Researcher: The target is signal peptidase I from Actinomycetes, possibly just one domain, and the binder is a nanobody.

Target sequence: MAWWIRVTVRGHSMSPTLHDGQRLVARRLRRHPRRGDVIVFRVPDDELPHRIKRVAAVAGDPLPDWLAPALPGLSHVPPGHVAVVGDNPRSQDSRQLGLVDCRDVLGRVPGT

Starting nanobody: QVQLAESGGGLVQPGGSLRLSCSASGGTVRFYSEGWYRQAPGKQRELVASIYRFGGGYTNYADSVKGRFTISRDNVEKRVYLEMNNLKPEDTAVYYCNANTALGQYWGQGTQVTVSS

The two are predicted to dock like this:
Amino acid sequence: MAWWIRVTVRGHSMSPTLHDGQRLVARRLRRHPRRGDVIVFRVPDDELPHRIKRVAAVAGDPLPDWLAPALPGLSHVPPGHVAVVGDNPRSQDSRQLGLVDCRDVLGRVPGT
Amino acid sequence: QVQLAESGGGLVQPGGSLRLSCSASGGTVRFYSEGWYRQAPGKQRELVASIYRFGGGYTNYADSVKGRFTISRDNVEKRVYLEMNNLKPEDTAVYYCNANTALGQYWGQGTQVTVSS
Repeated sequence: MAWWIRVTVRGHSMSPTLHDGQRLVARRLRRHPRRGDVIVFRVPDDELPHRIKRVAAVAGDPLPDWLAPALPGLSHVPPGHVAVVGDNPRSQDSRQLGLVDCRDVLGRVPGT
Repeated sequence: QVQLAESGGGLVQPGGSLRLSCSASGGTVRFYSEGWYRQAPGKQRELVASIYRFGGGYTNYADSVKGRFTISRDNVEKRVYLEMNNLKPEDTAVYYCNANTALGQYWGQGTQVTVSS
């Protein structure tokens, strides 16, 4: 199995960190995602094969303030999940996904 | 525009059962969660059950309904259900379907559930 994957950035949710059309290499993640990691992950039944976002919170952390109202009855990131957000505060896509199952994480973008 | 519609409310005797259904139409917005709220006369609207779009449909319940109510989702029919068993007079309320997204919350118009002899 390859220890890296080639991806093309689509959209503006990671601007200015990553730009639309940028070609990059993500490394296979051999550990649990950490706060601040930029991860490449699958979203089942999504129109894109991958999404790219930054980890804002990990399992056991309080939910980020922007996410908590959308997950009534939860106060903390559940086991096996991370909360993700795009770096672009002006893009609605930055917060569209919310929680990601760690089993869907394909890799991490180095140097971010 | 996303629209939510509830069905399945009605009058039932204590100990009885009802199944509420919620359908979503319009829009392509990805939901973070769906749920059921209820509001009895003179009370604030309260969360009854939530189902989340992660972990294969993780769920959460108000303490007052645990073991009696079950929330579920049918992704093929695009419906959320609330199965209510062993109903009690204190369950009498208007029940509202709710869905939450990055853009905001959506609500149905509500369906009345009355538990009375």

Where is the site?

Modeller: Mainly on the target's Ala70 to Leu74 and Gln92 to Leu99 stretches, with Pro78 and His81. Numbering is sequential along each chain, not an antibody scheme. All structures and effects here come from evaluating modelled interfaces, not from measurement.

Researcher: Each step swaps binder residues in the baseline, the best design so far. Take Ser50Gly with Tyr52Ile, in CDR2. Both originals hydrogen-bond to the target's Pro72 backbone, and the tyrosine lies against Leu71, Pro72 and Leu74.

Modeller: The predicted effect is negative, with no reliable pose. Neither replacement has a hydroxyl, which probably costs the grip on that loop.

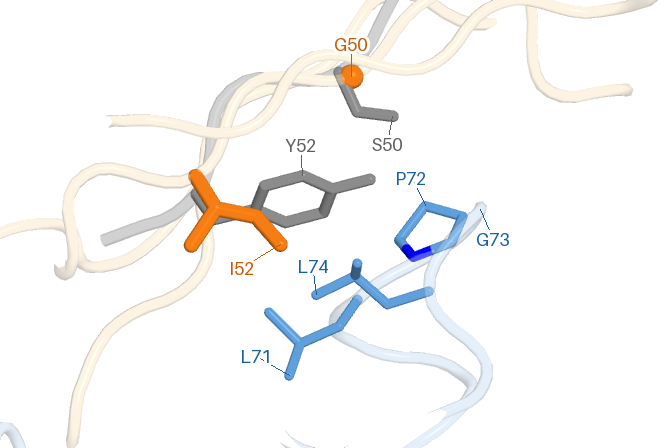
Ser50Gly and Tyr52Ile by target Leu71 to Leu74, with old side chains gray, new ones orange and target residues blue. The close-ups each come from a single predicted structure, whose polar contacts are dashed; the text counts only contacts that most of the models share.

Researcher: And Arg53Ser with Thr101Ser? The arginine has no lasting target contact, and the CDR3 threonine grazes Ala70.

Modeller: This pair is predicted to be beneficial and becomes the baseline. Ser53 stays free and Ser101 brushes Gln96, which explains little. The pose shifts, giving up hydrogen bonds from binder Ser33, Ser50 and Asn60 but bringing binder Arg30 to target Pro44 and Asp45.

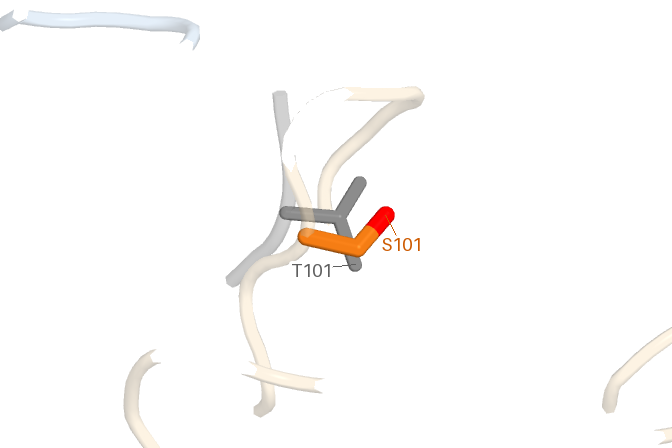
Thr101Ser in close-up.

Researcher: What about Gly55Arg with Ser101Met? The originals only skim target His81 and Gln96, respectively.

Modeller: The predicted effect is neutral, so the baseline stays. Arg55 forms a salt bridge with target Asp101 but sits against the like-charged target Arg103, so attraction and repulsion may cancel. Met101 grazes Ala70.

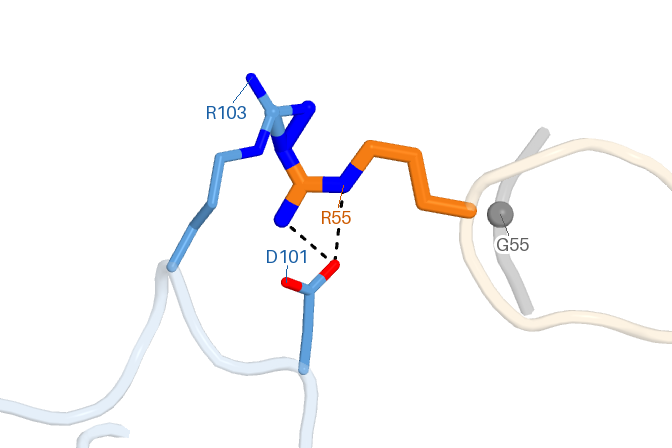
Gly55Arg with target Asp101 and Arg103.

Researcher: Thr28Asn with Tyr52Trp? The CDR1 threonine brushes target Asp45, and the tyrosine holds the Pro72 loop.

Modeller: They are predicted to be strongly deleterious, and no dependable pose emerges. Tryptophan is aromatic too, but may be too bulky here.

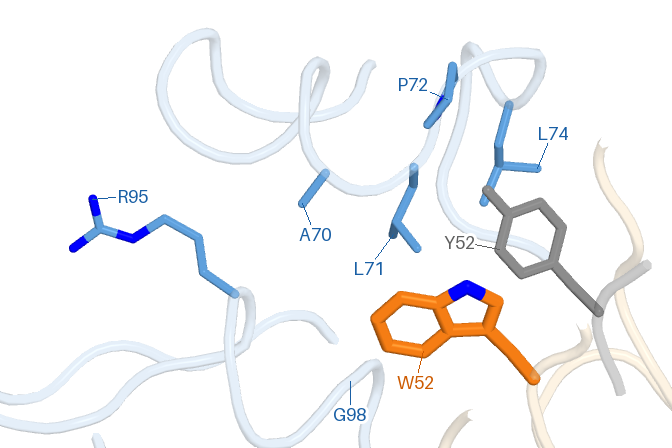
Tyr52Trp near target Leu71, Pro72 and Leu74.

Researcher: Consider Arg30Ile with Ala102Gly. The arginine meets target Pro44, bonds through backbone to Asp45 and pairs with Asp104; the alanine rests on Val43 and Leu97.

Modeller: The predicted effect is negative. Ile30 moves to Leu97, Gly102 only skims Arg95 and Gln96, and binder Phe54 leaves target Leu74, Pro78 and His81. Losing a charge and a snug methyl may unsettle the pose.

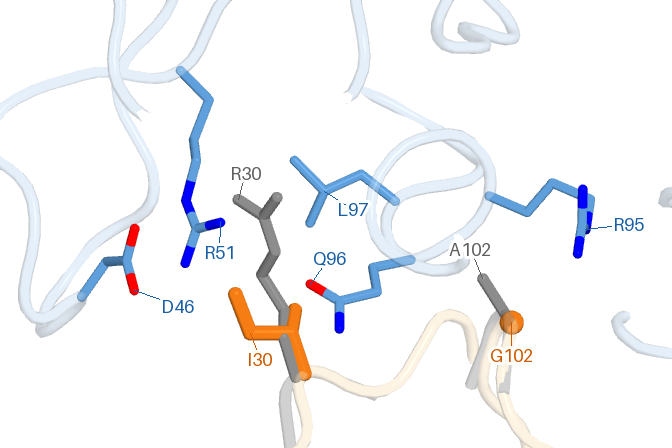
Arg30Ile and Ala102Gly near target Asp46, Arg95, Gln96 and Leu97.

Researcher: Val29His with Ala102Leu? The valine grazes target Asp45, while the alanine sits on Val43 and Leu97.

Modeller: A large negative effect is predicted, without a settled pose. Leucine may overfill the alanine's space, though histidine could contribute.

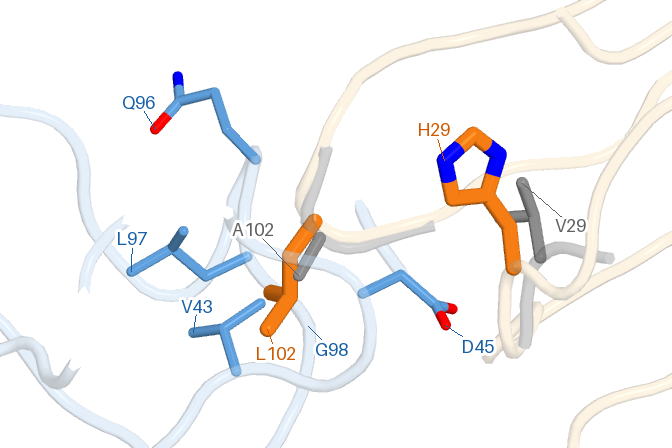
Val29His and Ala102Leu near target Val43, Asp45 and Leu97.

Researcher: How do Tyr32Ser and Ala102Ile fare? The tyrosine covers target Gln96 to Gly98 and bonds to the Gln96 backbone, while the alanine also meets Leu97.

Modeller: The combination is predicted to be deleterious. The binder shifts, putting Ser32 on Ala70 and Ile102 on Arg95, and its Arg30 leaves Pro44 and Asp45. Serine probably cannot replace the ring's broad surface.

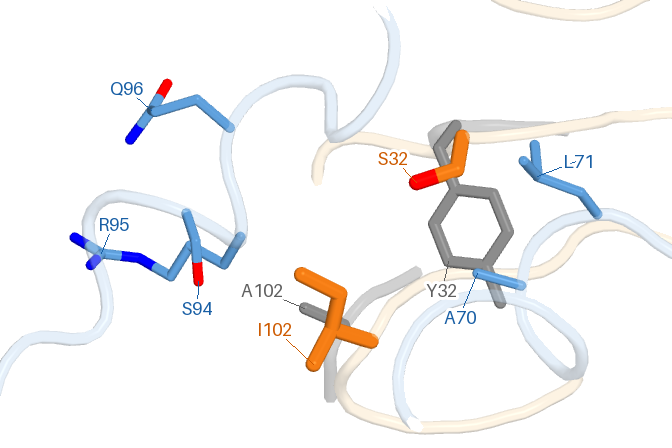
Tyr32Ser and Ala102Ile near target Ala70, Arg95 and Gln96.

Researcher: Tyr52Ile with Ala102Trp, replacing the ring on target Pro72 and the methyl on Val43 and Leu97?

Modeller: The predicted effect is strongly negative, and the pose is unresolved. Lost hydrogen bonding at 52 and crowding at 102 are both plausible causes.

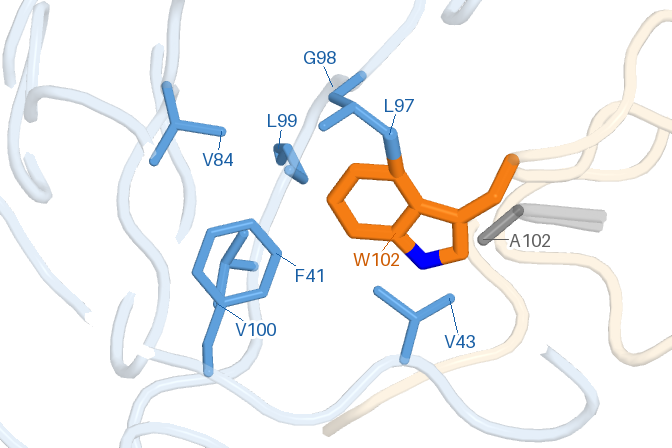
Ala102Trp near target Phe41, Val43 and Leu97.

Researcher: Arg30Gln with Tyr52Asn? The originals engage target Pro44, Asp45 and Asp104, and the Pro72 loop, respectively.

Modeller: Together they are predicted to be highly deleterious, leaving no credible pose. Amides can hydrogen-bond, but supply neither the charge nor the aromatic face these positions seem to use.

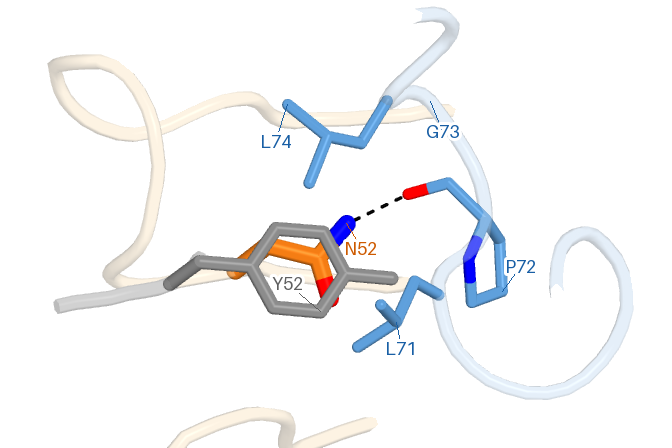
Tyr52Asn by target Leu71 to Leu74.

Researcher: Suppose Tyr32His joins Tyr52Glu. These rings cover target Gln96 to Gly98 and the Pro72 loop.

Modeller: The predicted effect is again large and negative, with the placement uncertain. More polar side chains likely suit these leucine-bearing surfaces poorly.

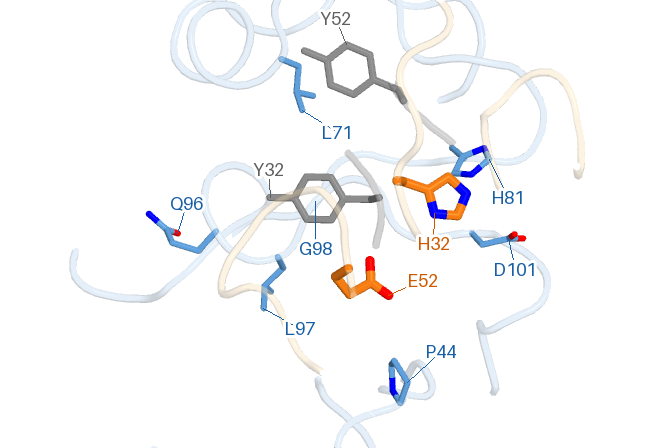
Tyr32His and Tyr52Glu near target Leu71, Gln96 and Leu97.

Researcher: Arg30Pro with Ser101Asn? The arginine reaches target Pro44, Asp45 and Asp104, and the serine brushes Gln96.

Modeller: This step is predicted to be deleterious. Pro30 loses steady contact, Asn101 skims Ala70, and the pose moves. Proline has neither a charge nor a backbone NH, which may explain its detachment.

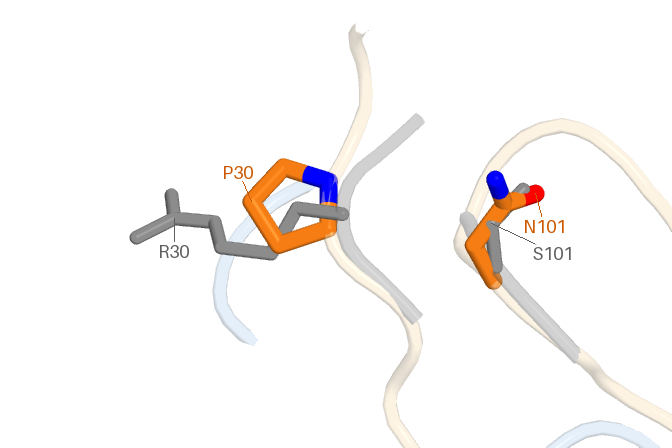
Arg30Pro and Ser101Asn in close-up.

Researcher: Phe54Tyr with Tyr58Lys, in CDR2? Both rings lie on target Leu74 and Pro78, and the phenylalanine also meets His81 and Leu99.

Modeller: The prediction is a strongly negative effect, with no trustworthy pose. A new hydroxyl and a charge may be costly to bury on this largely nonpolar patch.

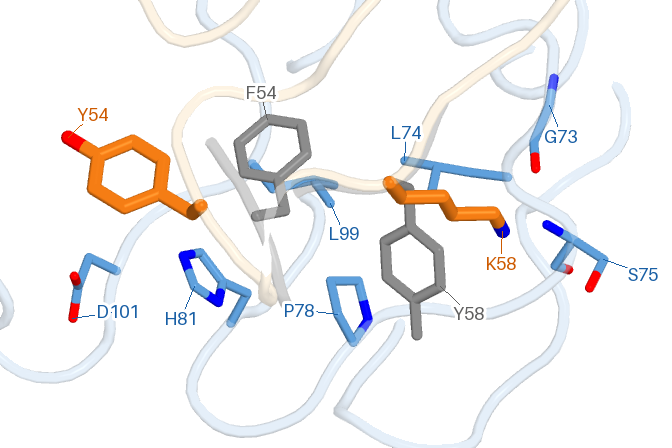
Phe54Tyr and Tyr58Lys near target Leu74, Pro78, His81 and Leu99.

Researcher: Tyr32Trp with Tyr58Ile? The first ring spans target Gln96 to Gly98, and the second lies on Leu74 and Pro78.

Modeller: The predicted effect is positive, making this the baseline. Trp32 keeps those contacts and the Gln96 backbone bond while reaching Leu71. Ile58 only grazes Leu74, and binder Tyr52 no longer rests on Pro72, though it still bonds there. The wider ring probably helps, but neither swap is tested alone.

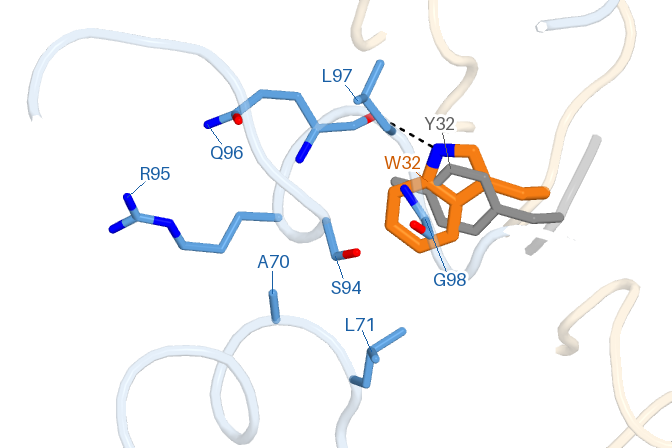
Tyr32Trp with target Leu71, Gln96, Leu97 and Gly98.

Researcher: Ser101Phe with Ala102Leu? The serine skims target Gln96, and the alanine now rests on Leu97.

Modeller: These are predicted to be severely deleterious. Phe101 finds no stable partner, Leu102 only brushes Gln92 and Gln96, and binder Leu103 leaves target Asp45. The added bulk seems to displace CDR3.

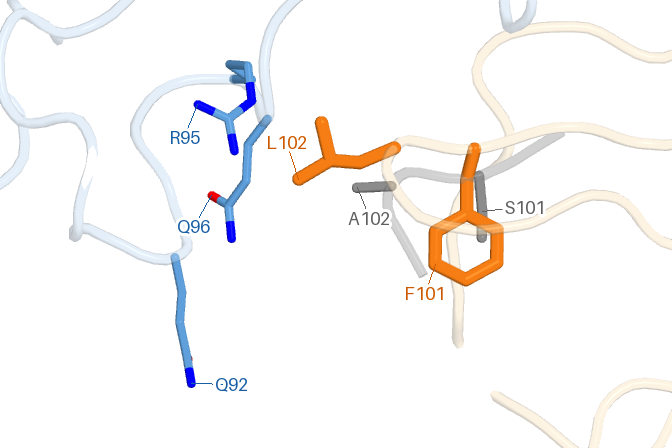
Ser101Phe and Ala102Leu near target Gln92, Arg95 and Gln96.

Researcher: Thr28Ile with Ser101Thr? The originals lightly touch target Asp45 and Gln96, respectively.

Modeller: The predicted effect is negative and large. Ile28 has no lasting contact and Thr101 grazes Ala70. As the pose shifts, binder Arg30 loses Pro44 and Asp45, and Trp32 loses Leu71. This roughly reverses the earlier shift, hinting that position 101 steers the pose.

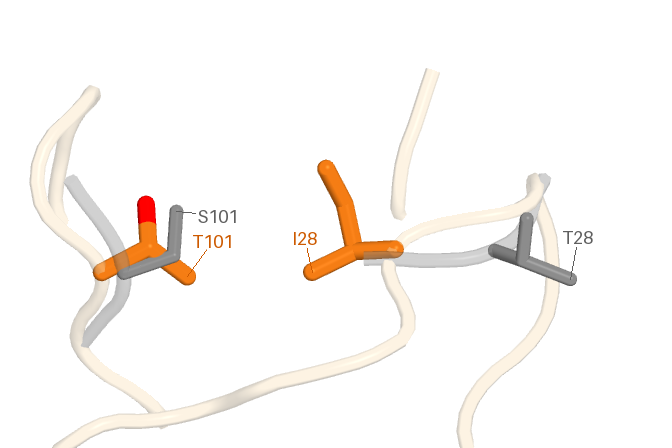
Thr28Ile and Ser101Thr in close-up.

Researcher: Tyr52Trp with Ser101Tyr? The tyrosine meets target Leu71 and bonds to Pro72, while the serine brushes Gln96.

Modeller: Predicted to be strongly deleterious, the pair yields no clear pose. Either larger ring could crowd the interface.

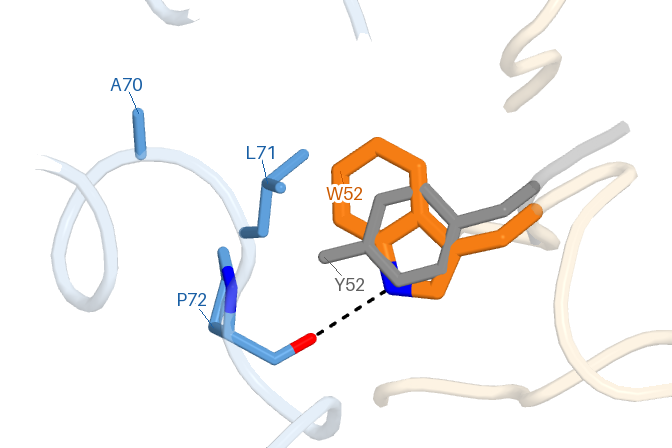
Tyr52Trp by target Ala70, Leu71 and Pro72.

Researcher: And Tyr52His with Ser101Glu, replacing those same contacts?

Modeller: A large negative effect is predicted, with the pose undetermined. Histidine may be too short for the Pro72 bond, and glutamate adds a charge that may lack a partner.

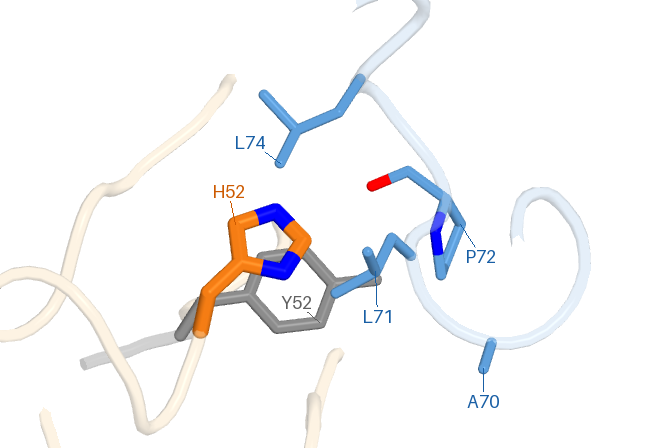
Tyr52His near target Leu71, Pro72 and Leu74.

Researcher: Which design is best overall?

Modeller: The one carrying Tyr32Trp, Arg53Ser, Tyr58Ile and Thr101Ser. It is predicted to be far better than the start, with moderate confidence in its interface.

Final nanobody: QVQLAESGGGLVQPGGSLRLSCSASGGTVRFWSEGWYRQAPGKQRELVASIYSFGGGITNYADSVKGRFTISRDNVEKRVYLEMNNLKPEDTAVYYCNANSALGQYWGQGTQVTVSS

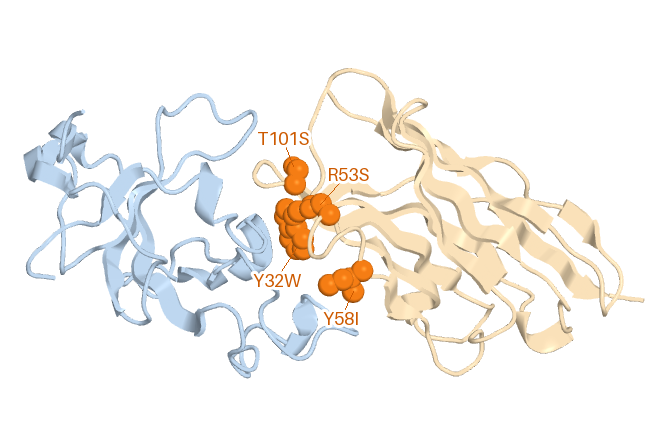
The final complex, with the target pale blue, the binder pale orange and changed side chains as orange spheres.

Researcher: What does this target want from a binder?

Modeller: The predictions favor three aromatics: Trp32 across target Leu71 and Gln96 to Gly98, Tyr52 bonding to the Pro72 backbone, and Phe54 on the nonpolar patch around Leu74, Pro78 and Leu99. Binder Arg30 and Leu103 hold the target's Pro44 and Asp45 loop, framework Leu47 and Asn60 meet Pro72, and Ala102 fits against Leu97.

They favor serine at 101, though methionine appears tolerated. They argue against replacing Tyr52 or Arg30, resizing Ala102, shrinking the ring at 32 or adding polarity at 54 and 58. Since every step pairs two swaps, each single-position preference remains an inference.